The target is a MafI family immunity protein from Bacteroidota.

Target sequence: MKLKSIFGNTLKNEIRDLSENILNDQWKSRIESTEIDSAGIMDCEEIISEFLEQNEFGCAFEHLTYVISETETNLTSEQANRIKQLNKKLNS

Starting minibinder sequence: MNEEEKKKIIKELREIKKEAMVILREVIREYLRLLREGKGGGGEEQEKIRIARMRYLAGFQIMKILRRIIINEDVTEEDLEELAELFKKL

Backbone model:
Amino acid sequence: MKLKSIFGNTLKNEIRDLSENILNDQWKSRIESTEIDSAGIMDCEEIISEFLEQNEFGCAFEHLTYVISETETNLTSEQANRIKQLNKKLNS
Amino acid sequence: MNEEEKKKIIKELREIKKEAMVILREVIREYLRLLREGKGGGGEEQEKIRIARMRYLAGFQIMKILRRIIINEDVTEEDLEELAELFKKL
């Protein structure tokens, strides 16, 4: 069962790892200070995690990109590339 | 579209974004509730989940488009057509 879980969990782990890398403690501190009132921002970690646990990887990714855009989060070149690669995997 | 028309439309879209956010909060809550409670259910529950997913995805796509328009202070006819189609799903 472990090998099948590894293949099925790769995309989940990629989305989780990238979301945690982008939406880190520094990001959380910034968002709290700006008092952004958009839906699904302050509780985005819970929302993304729940989608991933329900195997809704497309929704988890869409929520991550929504949060990035709505909060004007600057991505490193590496983060931006990982977003592009995930977008290809999820929309092909 | 001339600059006066763009400014007026963008002003209206800012107000529409506020209204869309209120709706979206409920859409997120309902979709997650259905996923949590309805997985493994019959065809009726699966149809509710499908509809809620469509609304969720449409809502976040709407927010992305509106954000870009507002930040860039630029809107196209194609943007308005896309928004109109997405709002039908919401």
């Amino acid at each position: 069962m472990k090998l099948k879980s590894i293949f099925g969990n790769t995309l989940k782990n990629e989305i989780r790892d990238l979301s945690e890398n982008i939406l880190n403690d520094q990001w959380k501190s910034r968002i709290e200070s700006t008092e952004i009132d958009s839906a699904g921002i302050m509780d985005c970690e819970e929302i993304i995690s729940e989608f991933l646990e329900q195997n809704e990887f497309g929704c988890a990714f869409e929520h991550l990109t929504y949060v990035i855009s709505e909060t004007e989060t600057n991505l490193t070149s590496e983060q931006a590339n990982r977003i592009k690669q995930l977008n290809k995997k999820l929309n092909s | 579209m001339n600059e006066e028309e763009k400014k007026k439309i963008i002003k209206e879209l800012r107000e529409i974004k506020k209204e869309a956010m209120v709706i979206l909060r409920e859409v997120i809550r309902e979709y997650l509730r259905l996923l949590r409670e309805g997985k493994g259910g019959g065809g009726e529950e699966q149809e509710k989940i499908r509809i809620a997913r469509m609304r969720y995805l449409a809502g976040f796509q709407i927010m992305k488009i509106l954000r870009r328009i507002i930040i860039n202070e630029d809107v196209t006819e194609e943007d308005l057509e896309e928004l109109a189609e997405l709002f039908k799903k919401l």

All structures and binding effects here were computed rather than measured, and may be mistaken.

The first trial, Ile28Val, shortened a side chain in the binder's first helix that rested against the target's Ile47. Predicted affinity was essentially unchanged, and the starting sequence remained the working design. Valine still reached Ile47, so the extra methyl group of isoleucine probably added little.

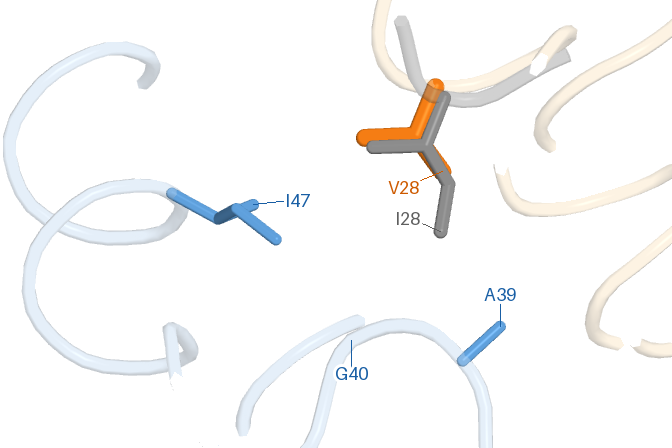
Ile28Val, with the old side chain in gray, the new one in orange, and the target's Ala39, Gly40 and Ile47 in blue. Only one of the repeated predictions is pictured each time, with dashes for its possible hydrogen bonds; only those that persist from model to model count as bonds in the text.

The second trial paired Lys39Thr with Lys64Gln. Lys39, in a binder loop, hydrogen-bonded to the backbone of target Gln54, while Lys64, in the second helix, formed a salt bridge with target Glu62. The pair made a poorer predicted binder and was dropped. The variant could not be placed reliably on the target. Losing positive charge near an acidic surface may have hurt, but neither substitution could be blamed alone.

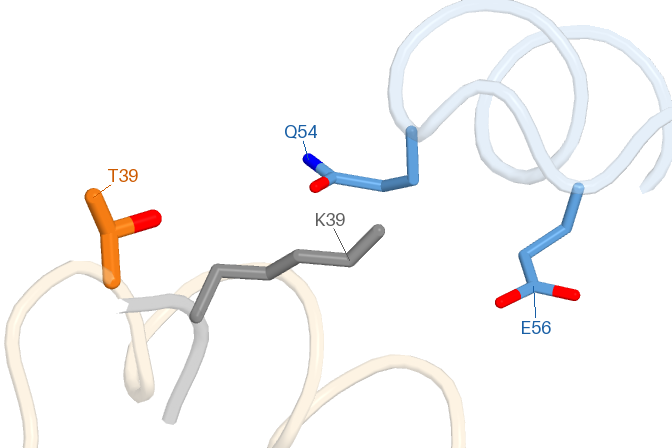
Lys39Thr beside the target's Gln54 and Glu56.

Leu32Phe put an aromatic ring in the first helix, where leucine nestled against the target's Ile47, Glu50 and Phe51. Predicted affinity fell sharply, so leucine stayed. There was no trustworthy model of the complex to explain why, though a larger, stiffer side chain may not have fitted against this target helix.

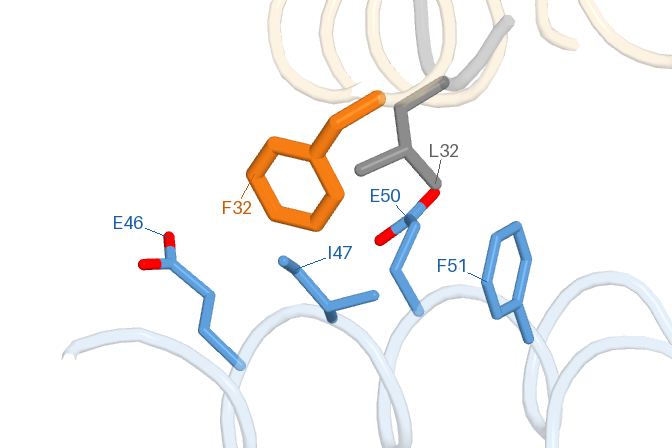
Leu32Phe with target residues Glu46, Ile47, Glu50 and Phe51.

Next, Lys39Arg changed the loop lysine that bonded to the backbone of target Gln54. The variant was about as good a predicted binder as the working design and was not adopted. Arginine also hydrogen-bonded to Gln54, suggesting that either long, positively charged side chain could do the job.

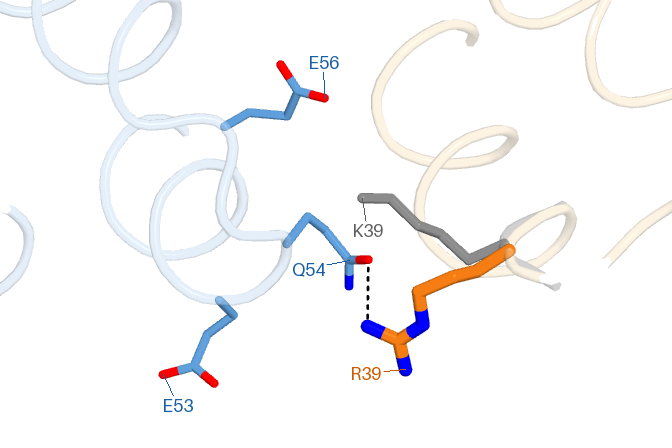
Lys39Arg near the target's Glu53, Gln54 and Glu56.

Leu35His replaced a first-helix leucine lying against the target's Phe51, Gln54 and Glu56. The result was a much poorer predicted binder, which was set aside. Its bound arrangement was too uncertain to read contacts from. Plausibly, the polar histidine ring was a bad substitute for a greasy side chain next to Phe51.

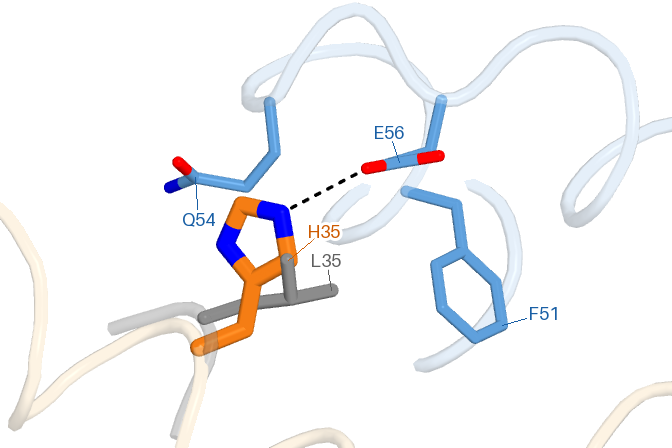
Leu35His and the target's Phe51, Gln54 and Glu56.

In the second helix, Arg67Gln changed a residue that leaned on the target's Ser69 and Glu70, hydrogen-bonded to their backbones and formed a salt bridge with Glu72. Predicted affinity rose substantially, and this became the working design. Glutamine gave up the salt bridge but kept the packing and backbone bonds. Elsewhere, binder Tyr56 gained packing against target His63, while binder Leu32 lost touch with target Ile47. A shorter, neutral amide may have fitted the end of this target helix more comfortably.

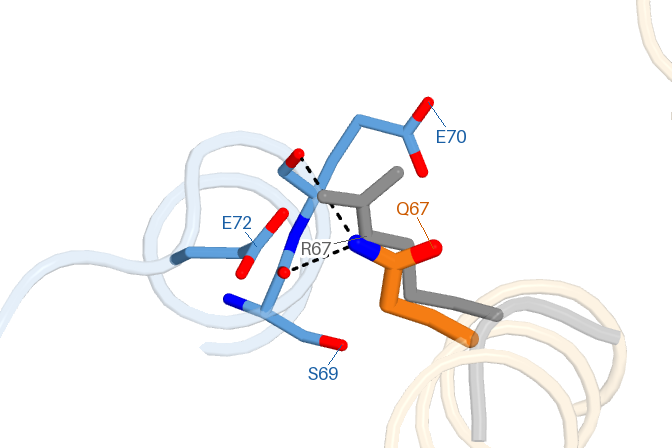
Arg67Gln alongside target residues Ser69, Glu70 and Glu72.

Arg25Phe came next, in the first helix. The arginine held target Asp37 through both a salt bridge and a backbone hydrogen bond, and also touched Ala39. Predicted affinity fell, and arginine was retained. Phenylalanine settled instead against the target's Gly40, Ile47, His63 and Tyr66, and binder Met21 lost contact with target Ser38. The new packing apparently did not repay the loss of a polar grip on the target's loop.

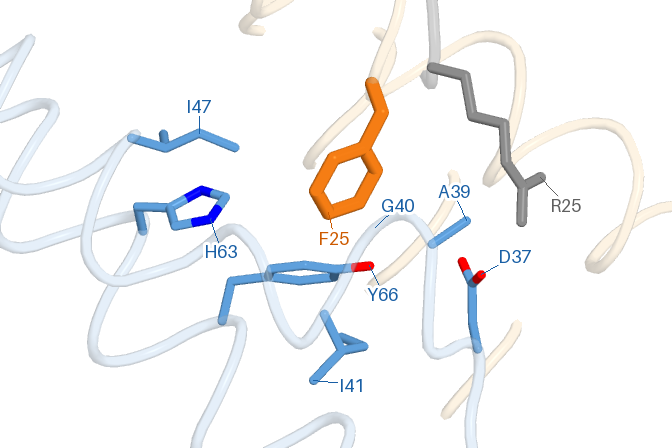
Arg25Phe among target residues including Asp37, Ala39, Gly40, Ile47, His63 and Tyr66.

The eighth trial combined Arg55Asn and Gln67Arg in the second helix. Arg55 had no lasting contact with the target, whereas Gln67 bonded to the backbones of target Ser69 and Glu70. This was a far poorer predicted binder, and neither substitution was kept. Asn55 found no regular partner. Arg67 formed salt bridges with target Glu70 and Glu72 but lacked the bond to the Glu70 backbone. Since the sixth trial had isolated position 67, the returning arginine probably explained much of the fall.

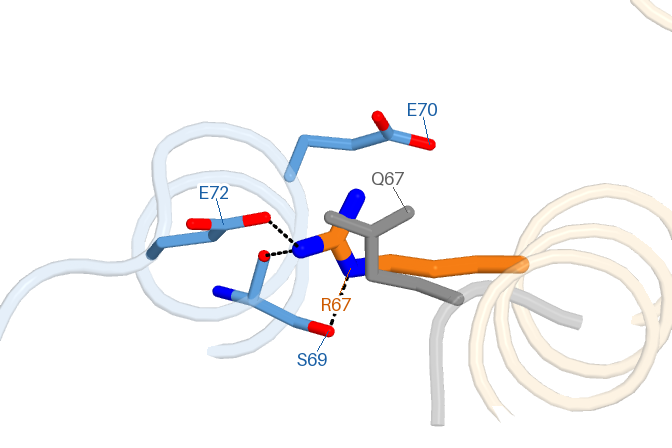
Gln67Arg with the target's Ser69, Glu70 and Glu72.

Lys64Leu altered a second-helix lysine that paired with target Glu62, hydrogen-bonded to Thr65 and lay along Thr65, Tyr66 and Ser69. Predicted affinity fell steeply, leaving the working design as it was. Leucine only grazed those residues. The site seemed to suit both parts of lysine, a long stem for packing and a charged tip for polar partners.

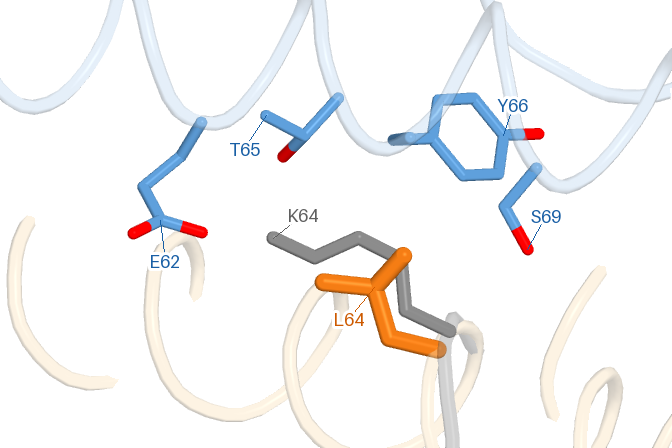
Lys64Leu facing the target's Glu62, Thr65, Tyr66 and Ser69.

Arg36Ala trimmed a first-helix arginine that rested on target Glu50. A much poorer predicted binder resulted, and the substitution was discarded. Alanine made no consistent contact with the target. It probably lacked both the reach to cover Glu50 and the positive charge to complement it.

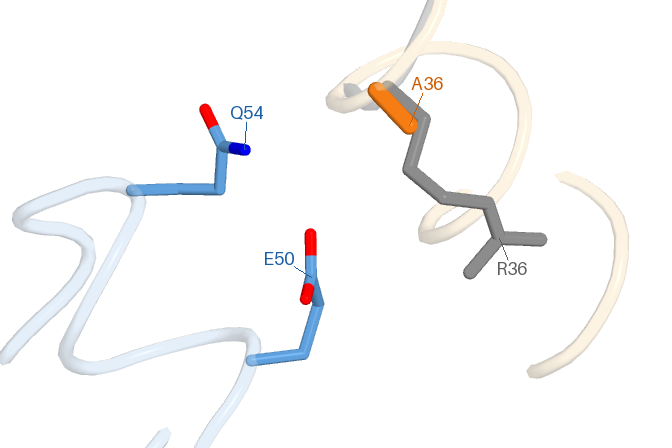
Arg36Ala opposite target residues Glu50 and Gln54.

Met21Asp placed a short, acidic side chain in the first helix, where methionine touched Ser38 and Ala39 of the target's loop. Predicted affinity rose, and Asp21 joined Gln67 in the working design. Aspartate preserved that packing and added a hydrogen bond to the Ala39 backbone, while binder Tyr56 picked up one to the backbone of target Cys59. Carboxylates are good partners for exposed backbone NH groups in loops, which may explain the gain.

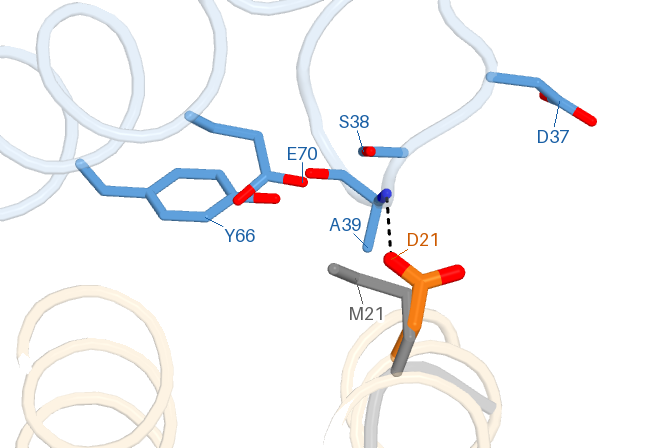
Met21Asp with the target's Asp37, Ser38, Ala39, Tyr66 and Glu70.

Leu32Gly removed the first-helix side chain that now lay against target Glu50 and Phe51. The variant was a poorer predicted binder and was not carried forward. Glycine only brushed Glu50, and the bond from binder Tyr56 to target Cys59 disappeared. Lost packing may have contributed, as may glycine's tendency to loosen a helix.

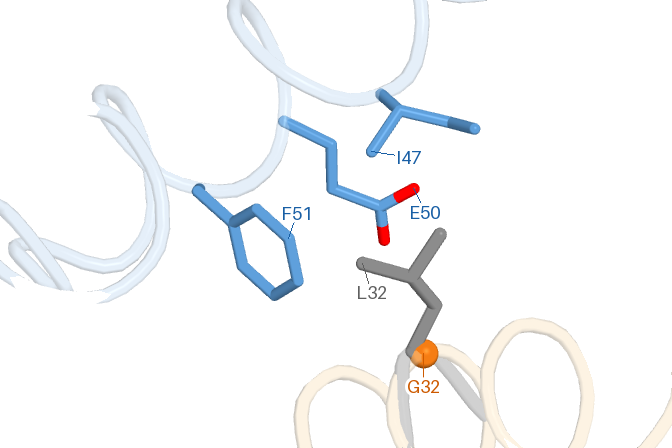
Leu32Gly next to the target's Ile47, Glu50 and Phe51.

With Met63Phe, a ring replaced the second-helix methionine that sat against target Tyr66. The fall in predicted affinity was large, so methionine stayed. Phenylalanine still touched Tyr66, and although binder Tyr56 lost its packing on target His63, binder Leu24 and Leu32 gained contacts. These shifts did not readily explain the result. Perhaps the flexible methionine adapted to Tyr66 in a way that a rigid ring could not.

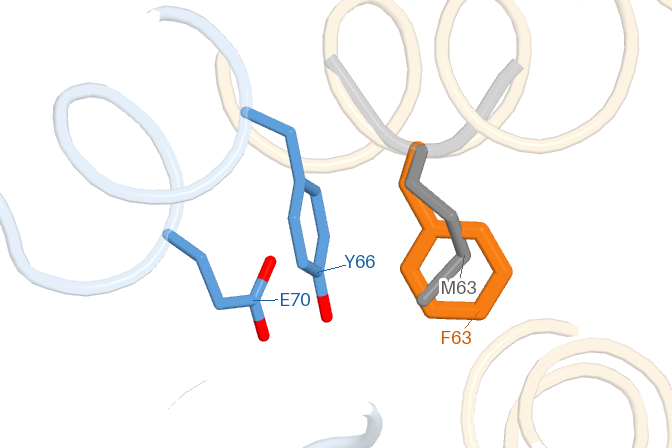
Met63Phe beside target residues Tyr66 and Glu70.

The fourteenth trial changed both helices, with Tyr31Phe and Phe60Ile. Tyr31 touched the target's Phe51 and Cys59 and hydrogen-bonded to Glu56, while Phe60 lay against target His63 and Tyr66. Together they gave a better predicted binder, and both entered the working design. Phe31 kept the packing without the hydrogen bond, Ile60 contacted target Glu62 and Tyr66, and binder Lys64 gained a bond to the Glu62 backbone. The smaller isoleucine may have let the helices settle together, but the two substitutions' contributions could not be separated.

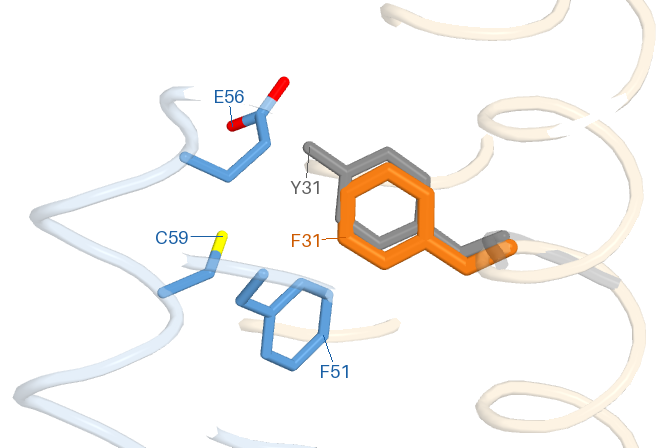
Tyr31Phe with the target's Phe51, Glu56 and Cys59.

Phe31Asn then exchanged that first-helix ring, which touched target Phe51 and Cys59, for a small amide. Predicted affinity held about level, and phenylalanine remained. Asparagine reached only Phe51, but binder Leu24 and Leu32 gained contacts with target Tyr66 and Ile47, respectively. Those may have compensated, or the ring may simply have mattered little.

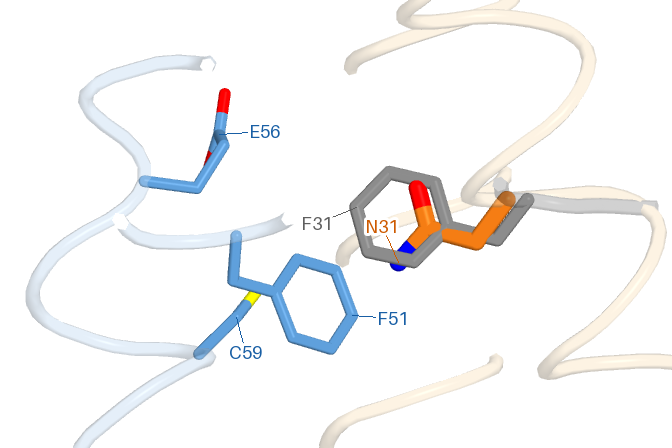
Phe31Asn near target residues Phe51, Glu56 and Cys59.

Leu32Ala and Leu35Ile were tried together in the first helix. Leu32 contacted the target's Glu50 and Phe51, and Leu35 its Phe51, Gln54 and Glu56. Predicted affinity hardly moved, and the pair was not adopted. Ala32 had no persistent target contact, whereas Ile35 kept all of leucine's partners, and binder Phe31 and Lys39 added packing nearby. Unless those contacts masked a loss, packing at position 32 was dispensable, hinting that glycine's earlier cost came partly from its flexibility.

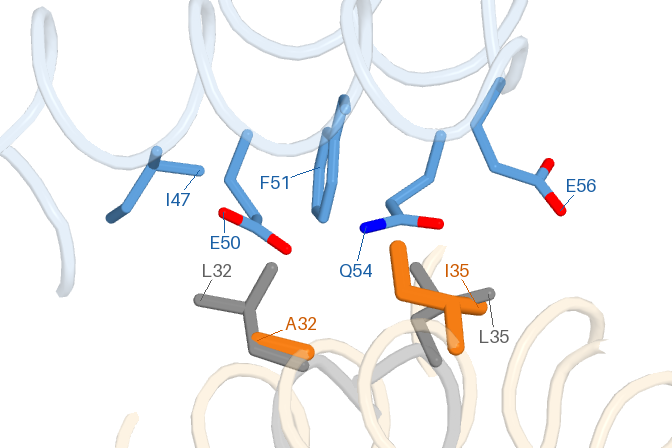
Leu35Ile and Leu32Ala with the target's Ile47, Glu50, Phe51, Gln54 and Glu56.

The best design overall carried Met21Asp, Tyr31Phe, Phe60Ile and Arg67Gln. It was a far better predicted binder than the start, and its interface was modelled with confidence.

Its sequence: MNEEEKKKIIKELREIKKEADVILREVIREFLRLLREGKGGGGEEQEKIRIARMRYLAGIQIMKILQRIIINEDVTEEDLEELAELFKKL

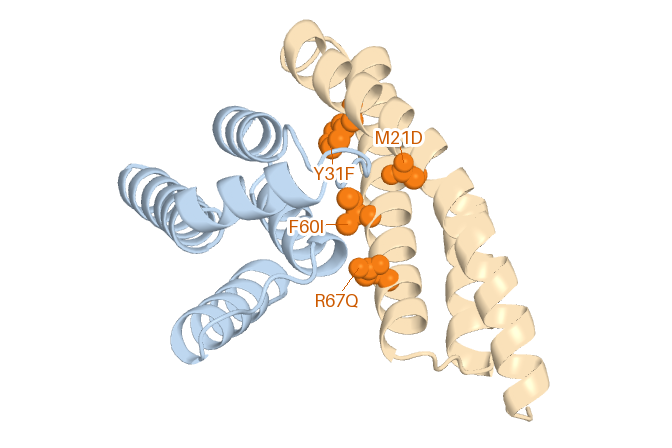
The whole final complex, with the target in pale blue, the binder in pale orange and the side chains that differ from the start as orange spheres.

Against this acidic target, the predictions favored long, positive side chains at particular binder positions: Arg25 against the target's Asp37, Arg36 against its Glu50 and Lys64 against its Glu62. Replacing any of them with a nonpolar residue lowered predicted affinity. Where the target offered backbone, however, the predictions preferred compact hydrogen-bonding groups. Binder Asp21 suited the target's loop at Ala39, and binder Gln67 suited its Ser69 and Glu70 far better than arginine did, even with arginine's salt bridges.

Between these polar anchors, the predictions favored nonpolar side chains of moderate size. Binder position 35 did well with leucine against target Phe51, and accepted isoleucine in a paired trial. Target Tyr66 was best served by binder Met63, alongside Ile60, although the latter was tested only together with Phe31. There was more freedom at binder position 31, which tolerated asparagine, and at 39, which took lysine or arginine. The substitutions to avoid, by these predictions, were phenylalanine at binder positions 25, 32 or 63, glycine at 32, histidine at 35, alanine at 36, leucine at 64 and arginine at 67.